The target is a Rieske domain-containing protein from Leadbetterella byssophila: MKKALIPLLALFLLSCEEGTLPDPSPGNPDALNLSLDLDHSEYSKLRTVGQSHLLVKEKIIVARIEGNNFKAVSGYCPSDGITPITYNSSNKTFSCSKDNITYDLDGKAKSGGNHLTAYKAWFVVNNSNGIVRIAEN

The starting binder is a 68-residue minibinder: QLERIIRRLERALERFEERRRRYNNRDYDQRFYQYVDRYYQRYYGEYDELPDYLNRLQERYYQFVQQQ

In silico complex, binder last:
Amino acid sequence: MKKALIPLLALFLLSCEEGTLPDPSPGNPDALNLSLDLDHSEYSKLRTVGQSHLLVKEKIIVARIEGNNFKAVSGYCPSDGITPITYNSSNKTFSCSKDNITYDLDGKAKSGGNHLTAYKAWFVVNNSNGIVRIAEN
Amino acid sequence: QLERIIRRLERALERFEERRRRYNNRDYDQRFYQYVDRYYQRYYGEYDELPDYLNRLQERYYQFVQQQ
Repeated sequence: MKKALIPLLALFLLSCEEGTLPDPSPGNPDALNLSLDLDHSEYSKLRTVGQSHLLVKEKIIVARIEGNNFKAVSGYCPSDGITPITYNSSNKTFSCSKDNITYDLDGKAKSGGNHLTAYKAWFVVNNSNGIVRIAEN
Repeated sequence: QLERIIRRLERALERFEERRRRYNNRDYDQRFYQYVDRYYQRYYGEYDELPDYLNRLQERYYQFVQQQ
């Protein structure tokens, strides 16, 4: 892979412009921004792949899909706002038992009904059980 | 453009490791995780490979810290 050594100030300037894109800015401070410390007993289920936790106050369900991969969606059925959504680890879906609707991991209804809201969810490694971060899409 | 993002993250890891080694200050650990957090948020859903890469990057930093 031999690049011609062209007199390359202009070419370097183009490369520099692409290479000088700034790091992403900090997120919106007013948006939903949760940190779930998995050392806390309230979140201990999330230490185990295939388990989930319902955030009652925030109305979000968080599931540990595999490894350090997490998904978060609306925690309650759209139809009544009070029946909890459950995570099914065997087929990696969410479901509403009230409406008998199954959703994919991004909250999309498989039967064409209303979708769940999806949230960004990711894992932060630390010296212990780690932290799950959740933010608005 | 994913390759550019990865090169920037690799250079950032090197800088954070160097500072952590030189000054042995746990404040760099929090700053590194906050730095990676910005990439998770900004590029969420845009590249299939990026979330796993960011996870491995954090694990590499963690392993480095365990050796300090």

Every structure and every binding effect described here comes from computation, not from a measurement.

The binder sits on two parts of the target: a loop running from L21 to P24, and a strand-rich patch from Y119 to N127 that also takes in I131, R133 and A135. Three binder helices share the work. On helix 1, R8 reaches the loop and pairs with the acidic D23. Helix 2 covers the middle, where D37 bridges to R133 and Y40 lies against W122. Y44, in the loop after helix 2, touches K120 and A121. On helix 3, Q58 and Y62 cover V125 and its neighbors. This design is the first current lead.

### R26A, Q41K and R42K

All three substitutions are on the binder's helix 2. R26 only grazes the target's N127, Q41 lies on W122 and hydrogen-bonds K120 through its own backbone, and R42 rests on P24. Tag the variant: better, worse or tie?

Worse, by prediction. The model no longer settles on a confident placement for the binder. Q41K puts a positive charge near K120 and R133, which may repel it, but three changes at once leave the blame unassigned.

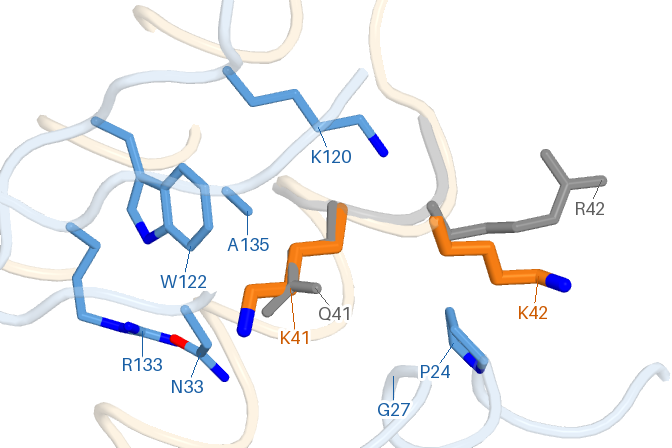
Q41K and R42K laid onto the earlier design's pose, with old side chains gray, new ones orange, and target residues including P24, K120, W122 and R133 blue. Here and below, any dashes link polar atoms that lie close in one sampled model; the description keeps to bonds found in a majority of the models.

### R31M

R31 is on helix 2 and has no lasting contact with the target. Is R31M something I'd regret ordering, binding-wise?

Probably; predicted binding gets worse, and the docked position becomes uncertain. Since R31 touches nothing on the target, the contacts don't explain why.

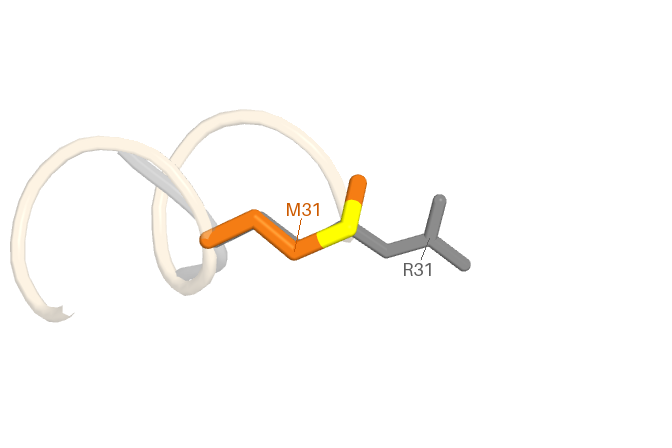
R31M laid onto the earlier design's pose, with no target residue close enough to be drawn.

### R8N and Y62M

R8, on helix 1, packs against L21 and P22, hydrogen-bonds the backbone of L21 and forms a salt bridge with D23. Y62, on helix 3, covers V125, N126 and N127. How does changing both alter the way the binder recognizes the target?

Recognition worsens in the model, with no trustworthy arrangement at either position. Methionine lacks tyrosine's broad aromatic ring, which may matter at Y62, though this pair can't separate the two effects.

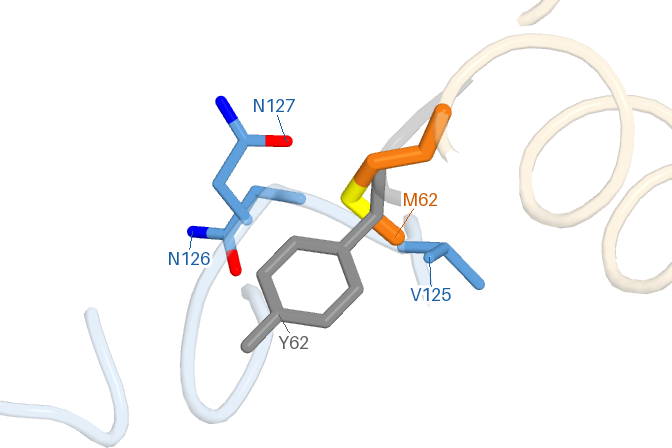
Y62M beside target residues V125, N126 and N127.

### Q58H

Q58, on helix 3, packs on V125 and hydrogen-bonds the backbone of F123 through its side chain. I'm tempted to drop Q58H from the panel. Would that mean missing a better binder?

No, drop it; binding is predicted to decline, and the model loses confidence in how the binder docks. Histidine's ring is bulkier than glutamine's slim chain and may not fit the same spot. Here the substitution stands alone, so the effect belongs to it.

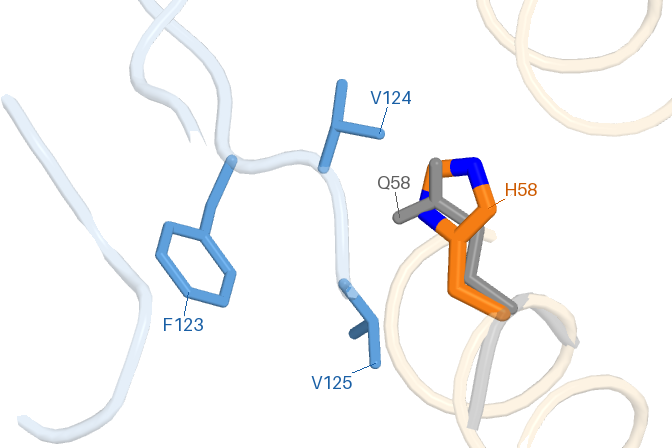
Q58H laid onto the earlier design's pose, near target residues F123, V124 and V125.

### Y33I, Y40E and N55Y

On helix 2, Y33 packs against V124 and Y40 against W122. On helix 3, N55 comes only lightly near N68 and F123. Please excuse the basic question, but what do these three substitutions do to affinity for the target?

They reduce it, according to the prediction, and no dependable interface remains to inspect. Y40E swaps an aromatic ring for a charged chain beside the largely nonpolar W122, a plausible contributor that this variant doesn't isolate.

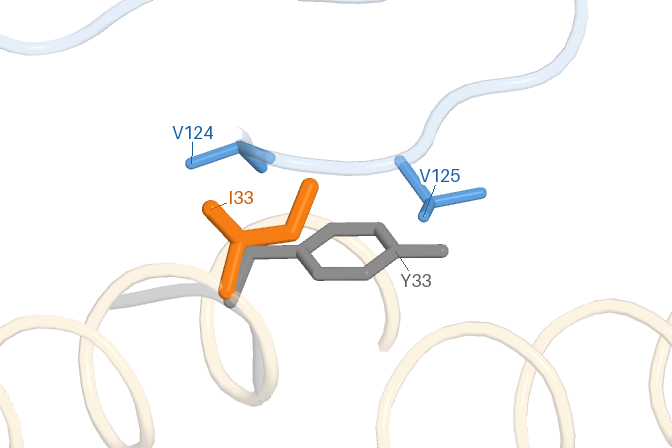
Y33I laid onto the earlier design's pose, near target residues V124 and V125.

### Y44W and Q58E

Y44 packs on K120, and its side chain hydrogen-bonds the backbone of A121. Q58 touches V125 and the backbone of F123, as before. Would you tag this variant better, worse or tie?

Worse, the model expects, with the binding arrangement left unresolved. Tryptophan is larger than tyrosine and lacks its hydroxyl, so it may not keep both of Y44's contacts. Q58E could equally be responsible.

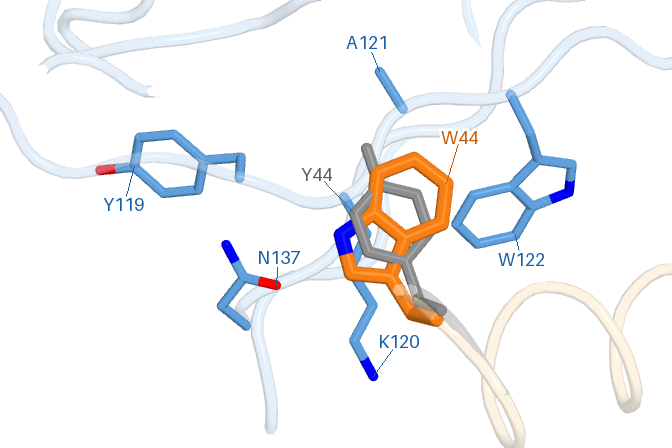
Y44W laid onto the earlier design's pose, near target residues including K120, A121 and W122.

### R38E

R38, on helix 2, rests on P24 and hydrogen-bonds that residue's backbone. Is R38E something I'd regret ordering, binding-wise?

Probably; binding is predicted to get worse, again without a reliable pose. The substitution turns a positive side chain negative close to the acidic D23, so repulsion is a reasonable guess. Nothing else changes in this variant.

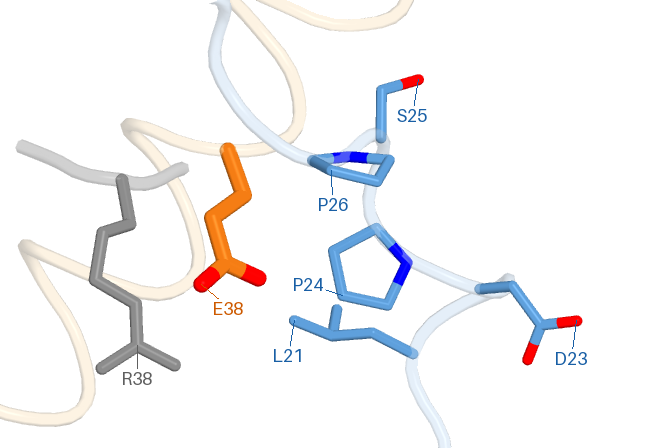
R38E near target residues including L21, D23 and P24.

### D37N, Y40Q and Q41T

These three helix 2 residues meet around W122. D37 packs on it, hydrogen-bonds it and forms a salt bridge with R133; Y40 and Q41 also pack on it, and Q41's backbone hydrogen-bonds K120. How does the triple substitution alter the way the binder recognizes the target?

Recognition worsens, by prediction, and the model can't place the new side chains with confidence. Asparagine is neutral, so it can't keep D37's salt bridge. That may hurt, but the other two changes may as well.

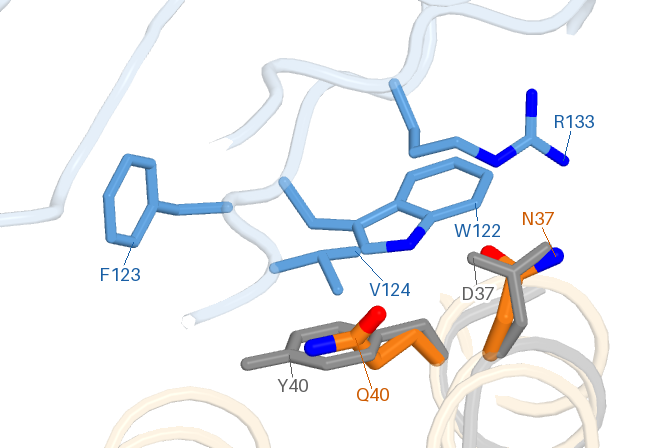
D37N and Y40Q laid onto the earlier design's pose, near target residues W122, F123, V124 and R133.

### Y33M and D37W

Y33 packs on V124, while D37 holds W122 and R133 as described above. I'm tempted to drop this pair from the panel. Would that mean missing a better binder?

No, drop it; predicted binding declines, and the interface can't be read with any certainty. Tryptophan has no negative charge to offer R133, a likely cost, although Y33M shares the variant.

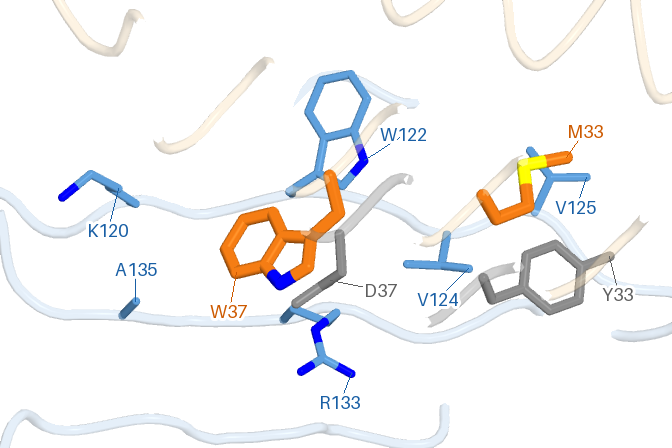
Y33M and D37W near target residues including W122, V124 and R133.

### R8I and Y40M

R8 has its contacts with L21, P22 and D23, and Y40 has its packing on W122. Both substitutions bring in nonpolar side chains. What does the pair do to affinity for the target?

It raises it, the model predicts, so this variant becomes the current lead. I8 packs on P22 and M40 stays on W122 as the binder shifts. A12, R15 and F16 now meet L21, while Y33 leaves V124 and Y35 leaves D23. The flexible, nonpolar methionine may suit W122, but the gain belongs to the pair.

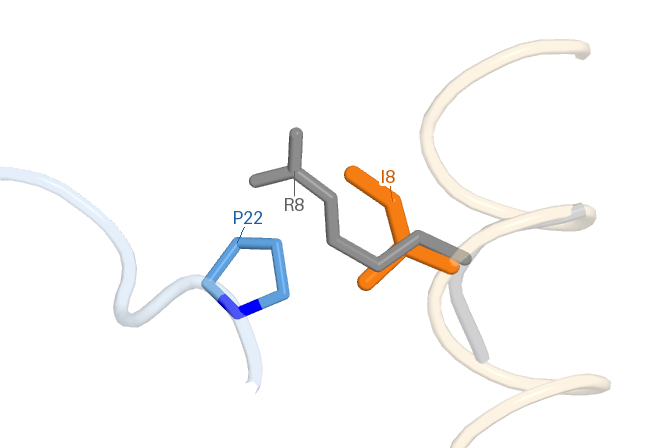
R8I near target residue P22, with the old binder laid onto the new pose.

### I8R, Y35F and Q41F

In the current lead, I8 packs on P22. Y35 packs on L21 and P22 and hydrogen-bonds the backbone of P22. Q41 packs on W122 and hydrogen-bonds R133. I8R restores the starting arginine. Tag this variant: better, worse or tie?

Better, by prediction, and all three substitutions carry forward. The pose shifts again. R8 finds no stable partner, F35 packs on L21, and F41 spreads over K120, W122 and A135. D37 gains packing on W122 and Q58 on V124, while A12, R15 and F16 let go of L21. F41's wide nonpolar ring may help, though the credit can't be divided.

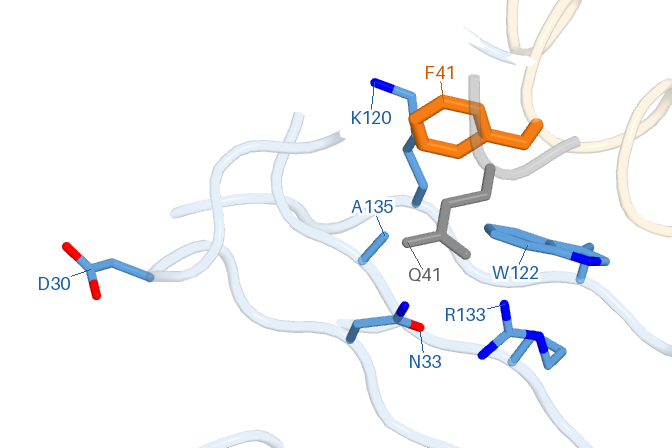
Q41F near target residues including K120, W122, R133 and A135.

### Y44A

Y44 now packs on K120, A121 and W122 and still hydrogen-bonds the backbone of A121. Is Y44A something I'd regret ordering, binding-wise?

Very probably; binding is predicted to get far worse, and the model has no firm pose to offer. Alanine has neither the ring nor the hydroxyl, so both kinds of contact likely vanish. As the only change, Y44A accounts for the whole drop.

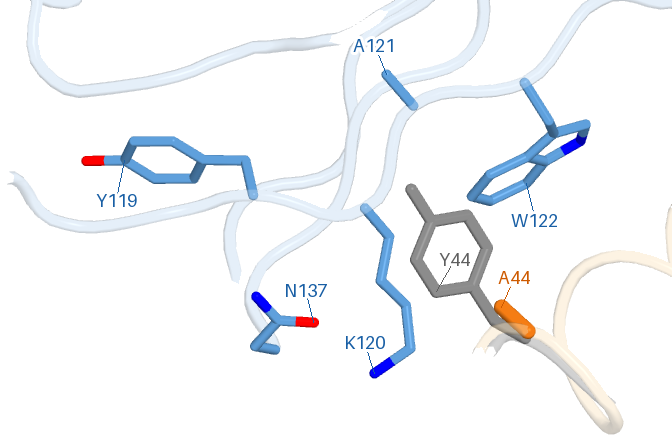
Y44A laid onto the earlier design's pose, near target residues including K120, A121 and W122.

### M40L

M40 packs on W122. How does trading it for leucine alter the way the binder recognizes the target?

Recognition improves in the model, and M40L joins the current lead. L40 touches both W122 and V124. With a shift in pose, Y33 gains I131, D37 packs on R133 and Y39 packs on P24. Hydrogen bonds from D52 to N69, N55 to the backbone of N68, and Q58 to the backbone of F123 disappear. Leucine's compact, branched shape probably suits this nonpolar spot.

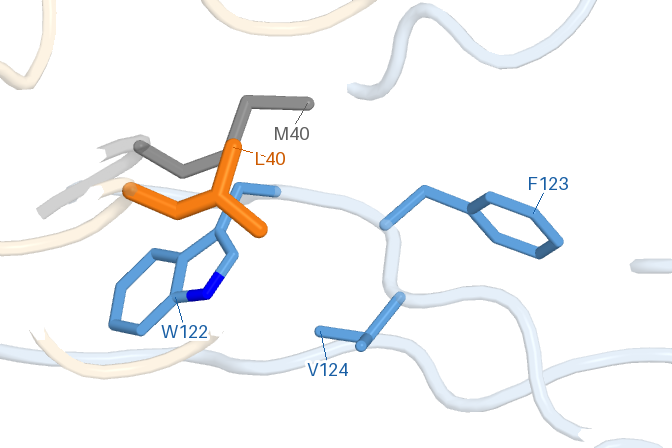
M40L near target residues W122, F123 and V124.

### V36L and L40Y

V36 merely brushes V124, while L40 packs on W122 and V124. L40Y restores the tyrosine of the starting design. I'm tempted to drop this variant from the panel. Would that mean missing a better binder?

No, drop it; binding is predicted to fall far below the current lead. Y40 still packs on W122 and V124, but Y33 loses I131 and Y62 loses V125. Tyrosine's extra bulk may disturb the neighbors, although V36L is also present.

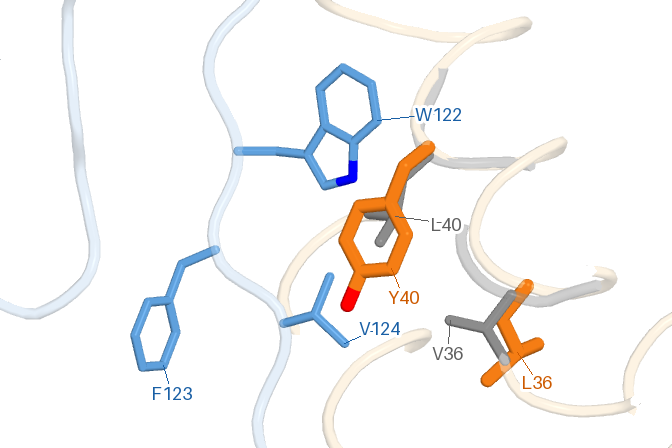
V36L and L40Y near target residues W122, F123 and V124, with the old binder laid onto the new pose.

### R19K and D37E

R19, on helix 1, has no stable contact. D37 hydrogen-bonds W122, packs on W122 and R133, and keeps its salt bridge with R133. What does this variant do to affinity for the target?

It reduces it greatly, by prediction, and the docking becomes unclear. Glutamate keeps the negative charge but is longer, so length may matter at 37. R19K can't be ruled out as a cause.

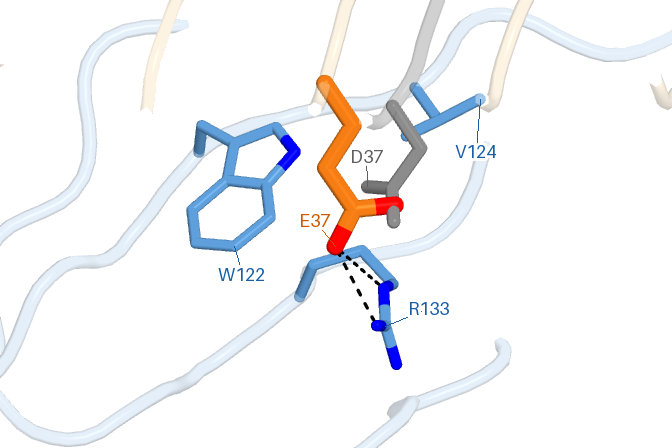
D37E near target residues W122, V124 and R133.

### R15Q and L40I

R15, on helix 1, has no lasting contact in the current lead, and L40 packs on W122 and V124. Better, worse or tie for this variant?

Far worse, the model predicts, with no clear placement of the new side chains. Isoleucine is as nonpolar as leucine but branches closer to the backbone, so shape may count here. R15Q leaves some doubt.

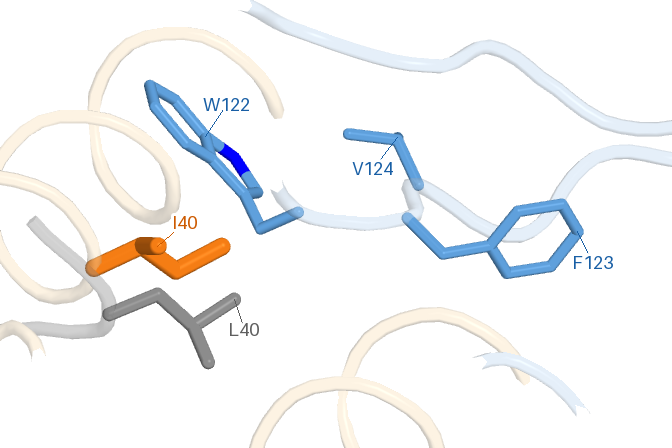
L40I near target residues W122, F123 and V124.

### F41Q

F41 packs on K120, W122 and A135, and this substitution returns the starting glutamine. Is F41Q something I'd regret ordering, binding-wise?

Not really; predicted binding is about the same, and the current lead keeps F41. Q41 holds on to W122 only, while D37 picks up V124. That new contact may offset what the smaller, polar side chain gives up.

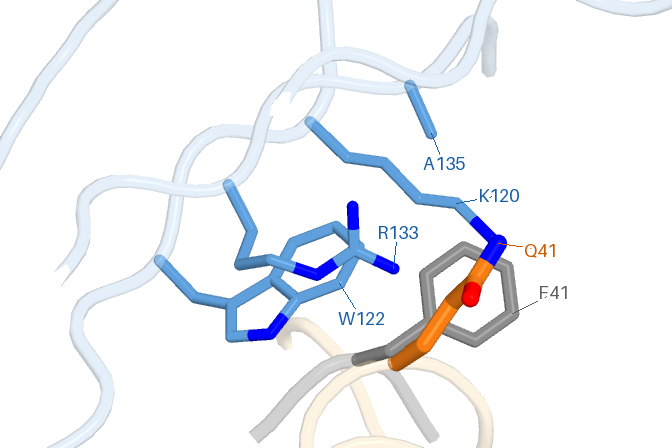
F41Q near target residues K120, W122, R133 and A135.

### A12E, F35D and E59D

A12, on helix 1, has no stable contact, F35 barely reaches D23, and E59, on helix 3, packs on V125. How does this triple substitution alter the way the binder recognizes the target?

Recognition worsens greatly, by prediction. E12 and D35 find no lasting partners, and D59 only skims V125. The pose shifts: Y33 trades I131 for N126, Y39 trades P24 for L21, D37 gains V124, and N55 loses its hydrogen bond to the backbone of F123. F35D adds negative charge near D23, which may repel it, but the three effects remain tangled.

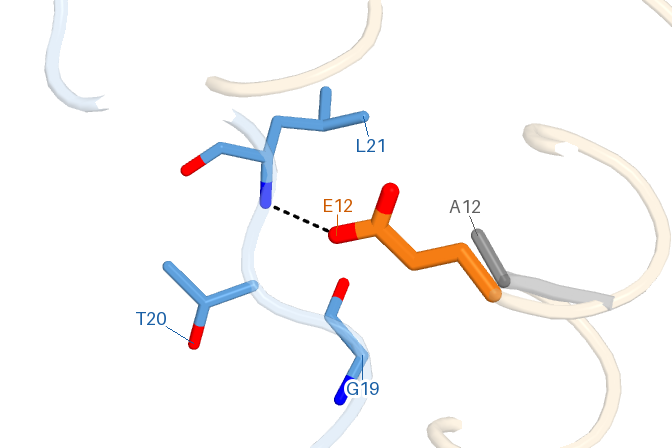
A12E near target residues G19, T20 and L21, with the old binder laid onto the new pose.

### The overall best

The best design is the lead that M40L produced. It differs from the start by Y35F, Y40L and Q41F, and is predicted to bind far better: QLERIIRRLERALERFEERRRRYNNRDYDQRFYQFVDRYLFRYYGEYDELPDYLNRLQERYYQFVQQQ

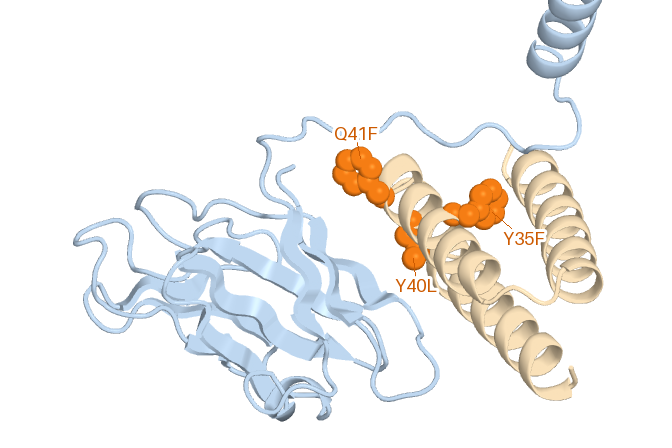
The whole final complex, with the target pale blue, the binder pale orange, and the side chains that differ from the start shown as orange spheres.

### What this target wants from a binder

The predictions favor a nonpolar center on helix 2, facing W122 and V124. Position 40 is the most telling: leucine beats methionine in a clean comparison, while variants carrying tyrosine or isoleucine there fall far behind, though each has a second change. Position 41 is more forgiving, with phenylalanine and glutamine about equal.

Around that center, they favor keeping aspartate at 37, facing W122 and R133. Asparagine, tryptophan and glutamate all appear in weaker variants, always with company. Y44 has the clearest support, since removing its side chain alone is very costly. R38 should stay positive beside P24, and Q58 should not become histidine.

Y33 and Y62 look worth keeping as aromatic packers against the V124 to N127 stretch, though their replacements were never tested alone. Position 8 is less settled, because both arginine and isoleucine occur in improved designs.

What to avoid is extra negative charge near D23, extra positive charge near K120 and R133, and polar or charged side chains at 40. Only the first has a single-substitution test behind it, R38E. R31M adds a caution: a residue with no visible contact can still matter to the prediction.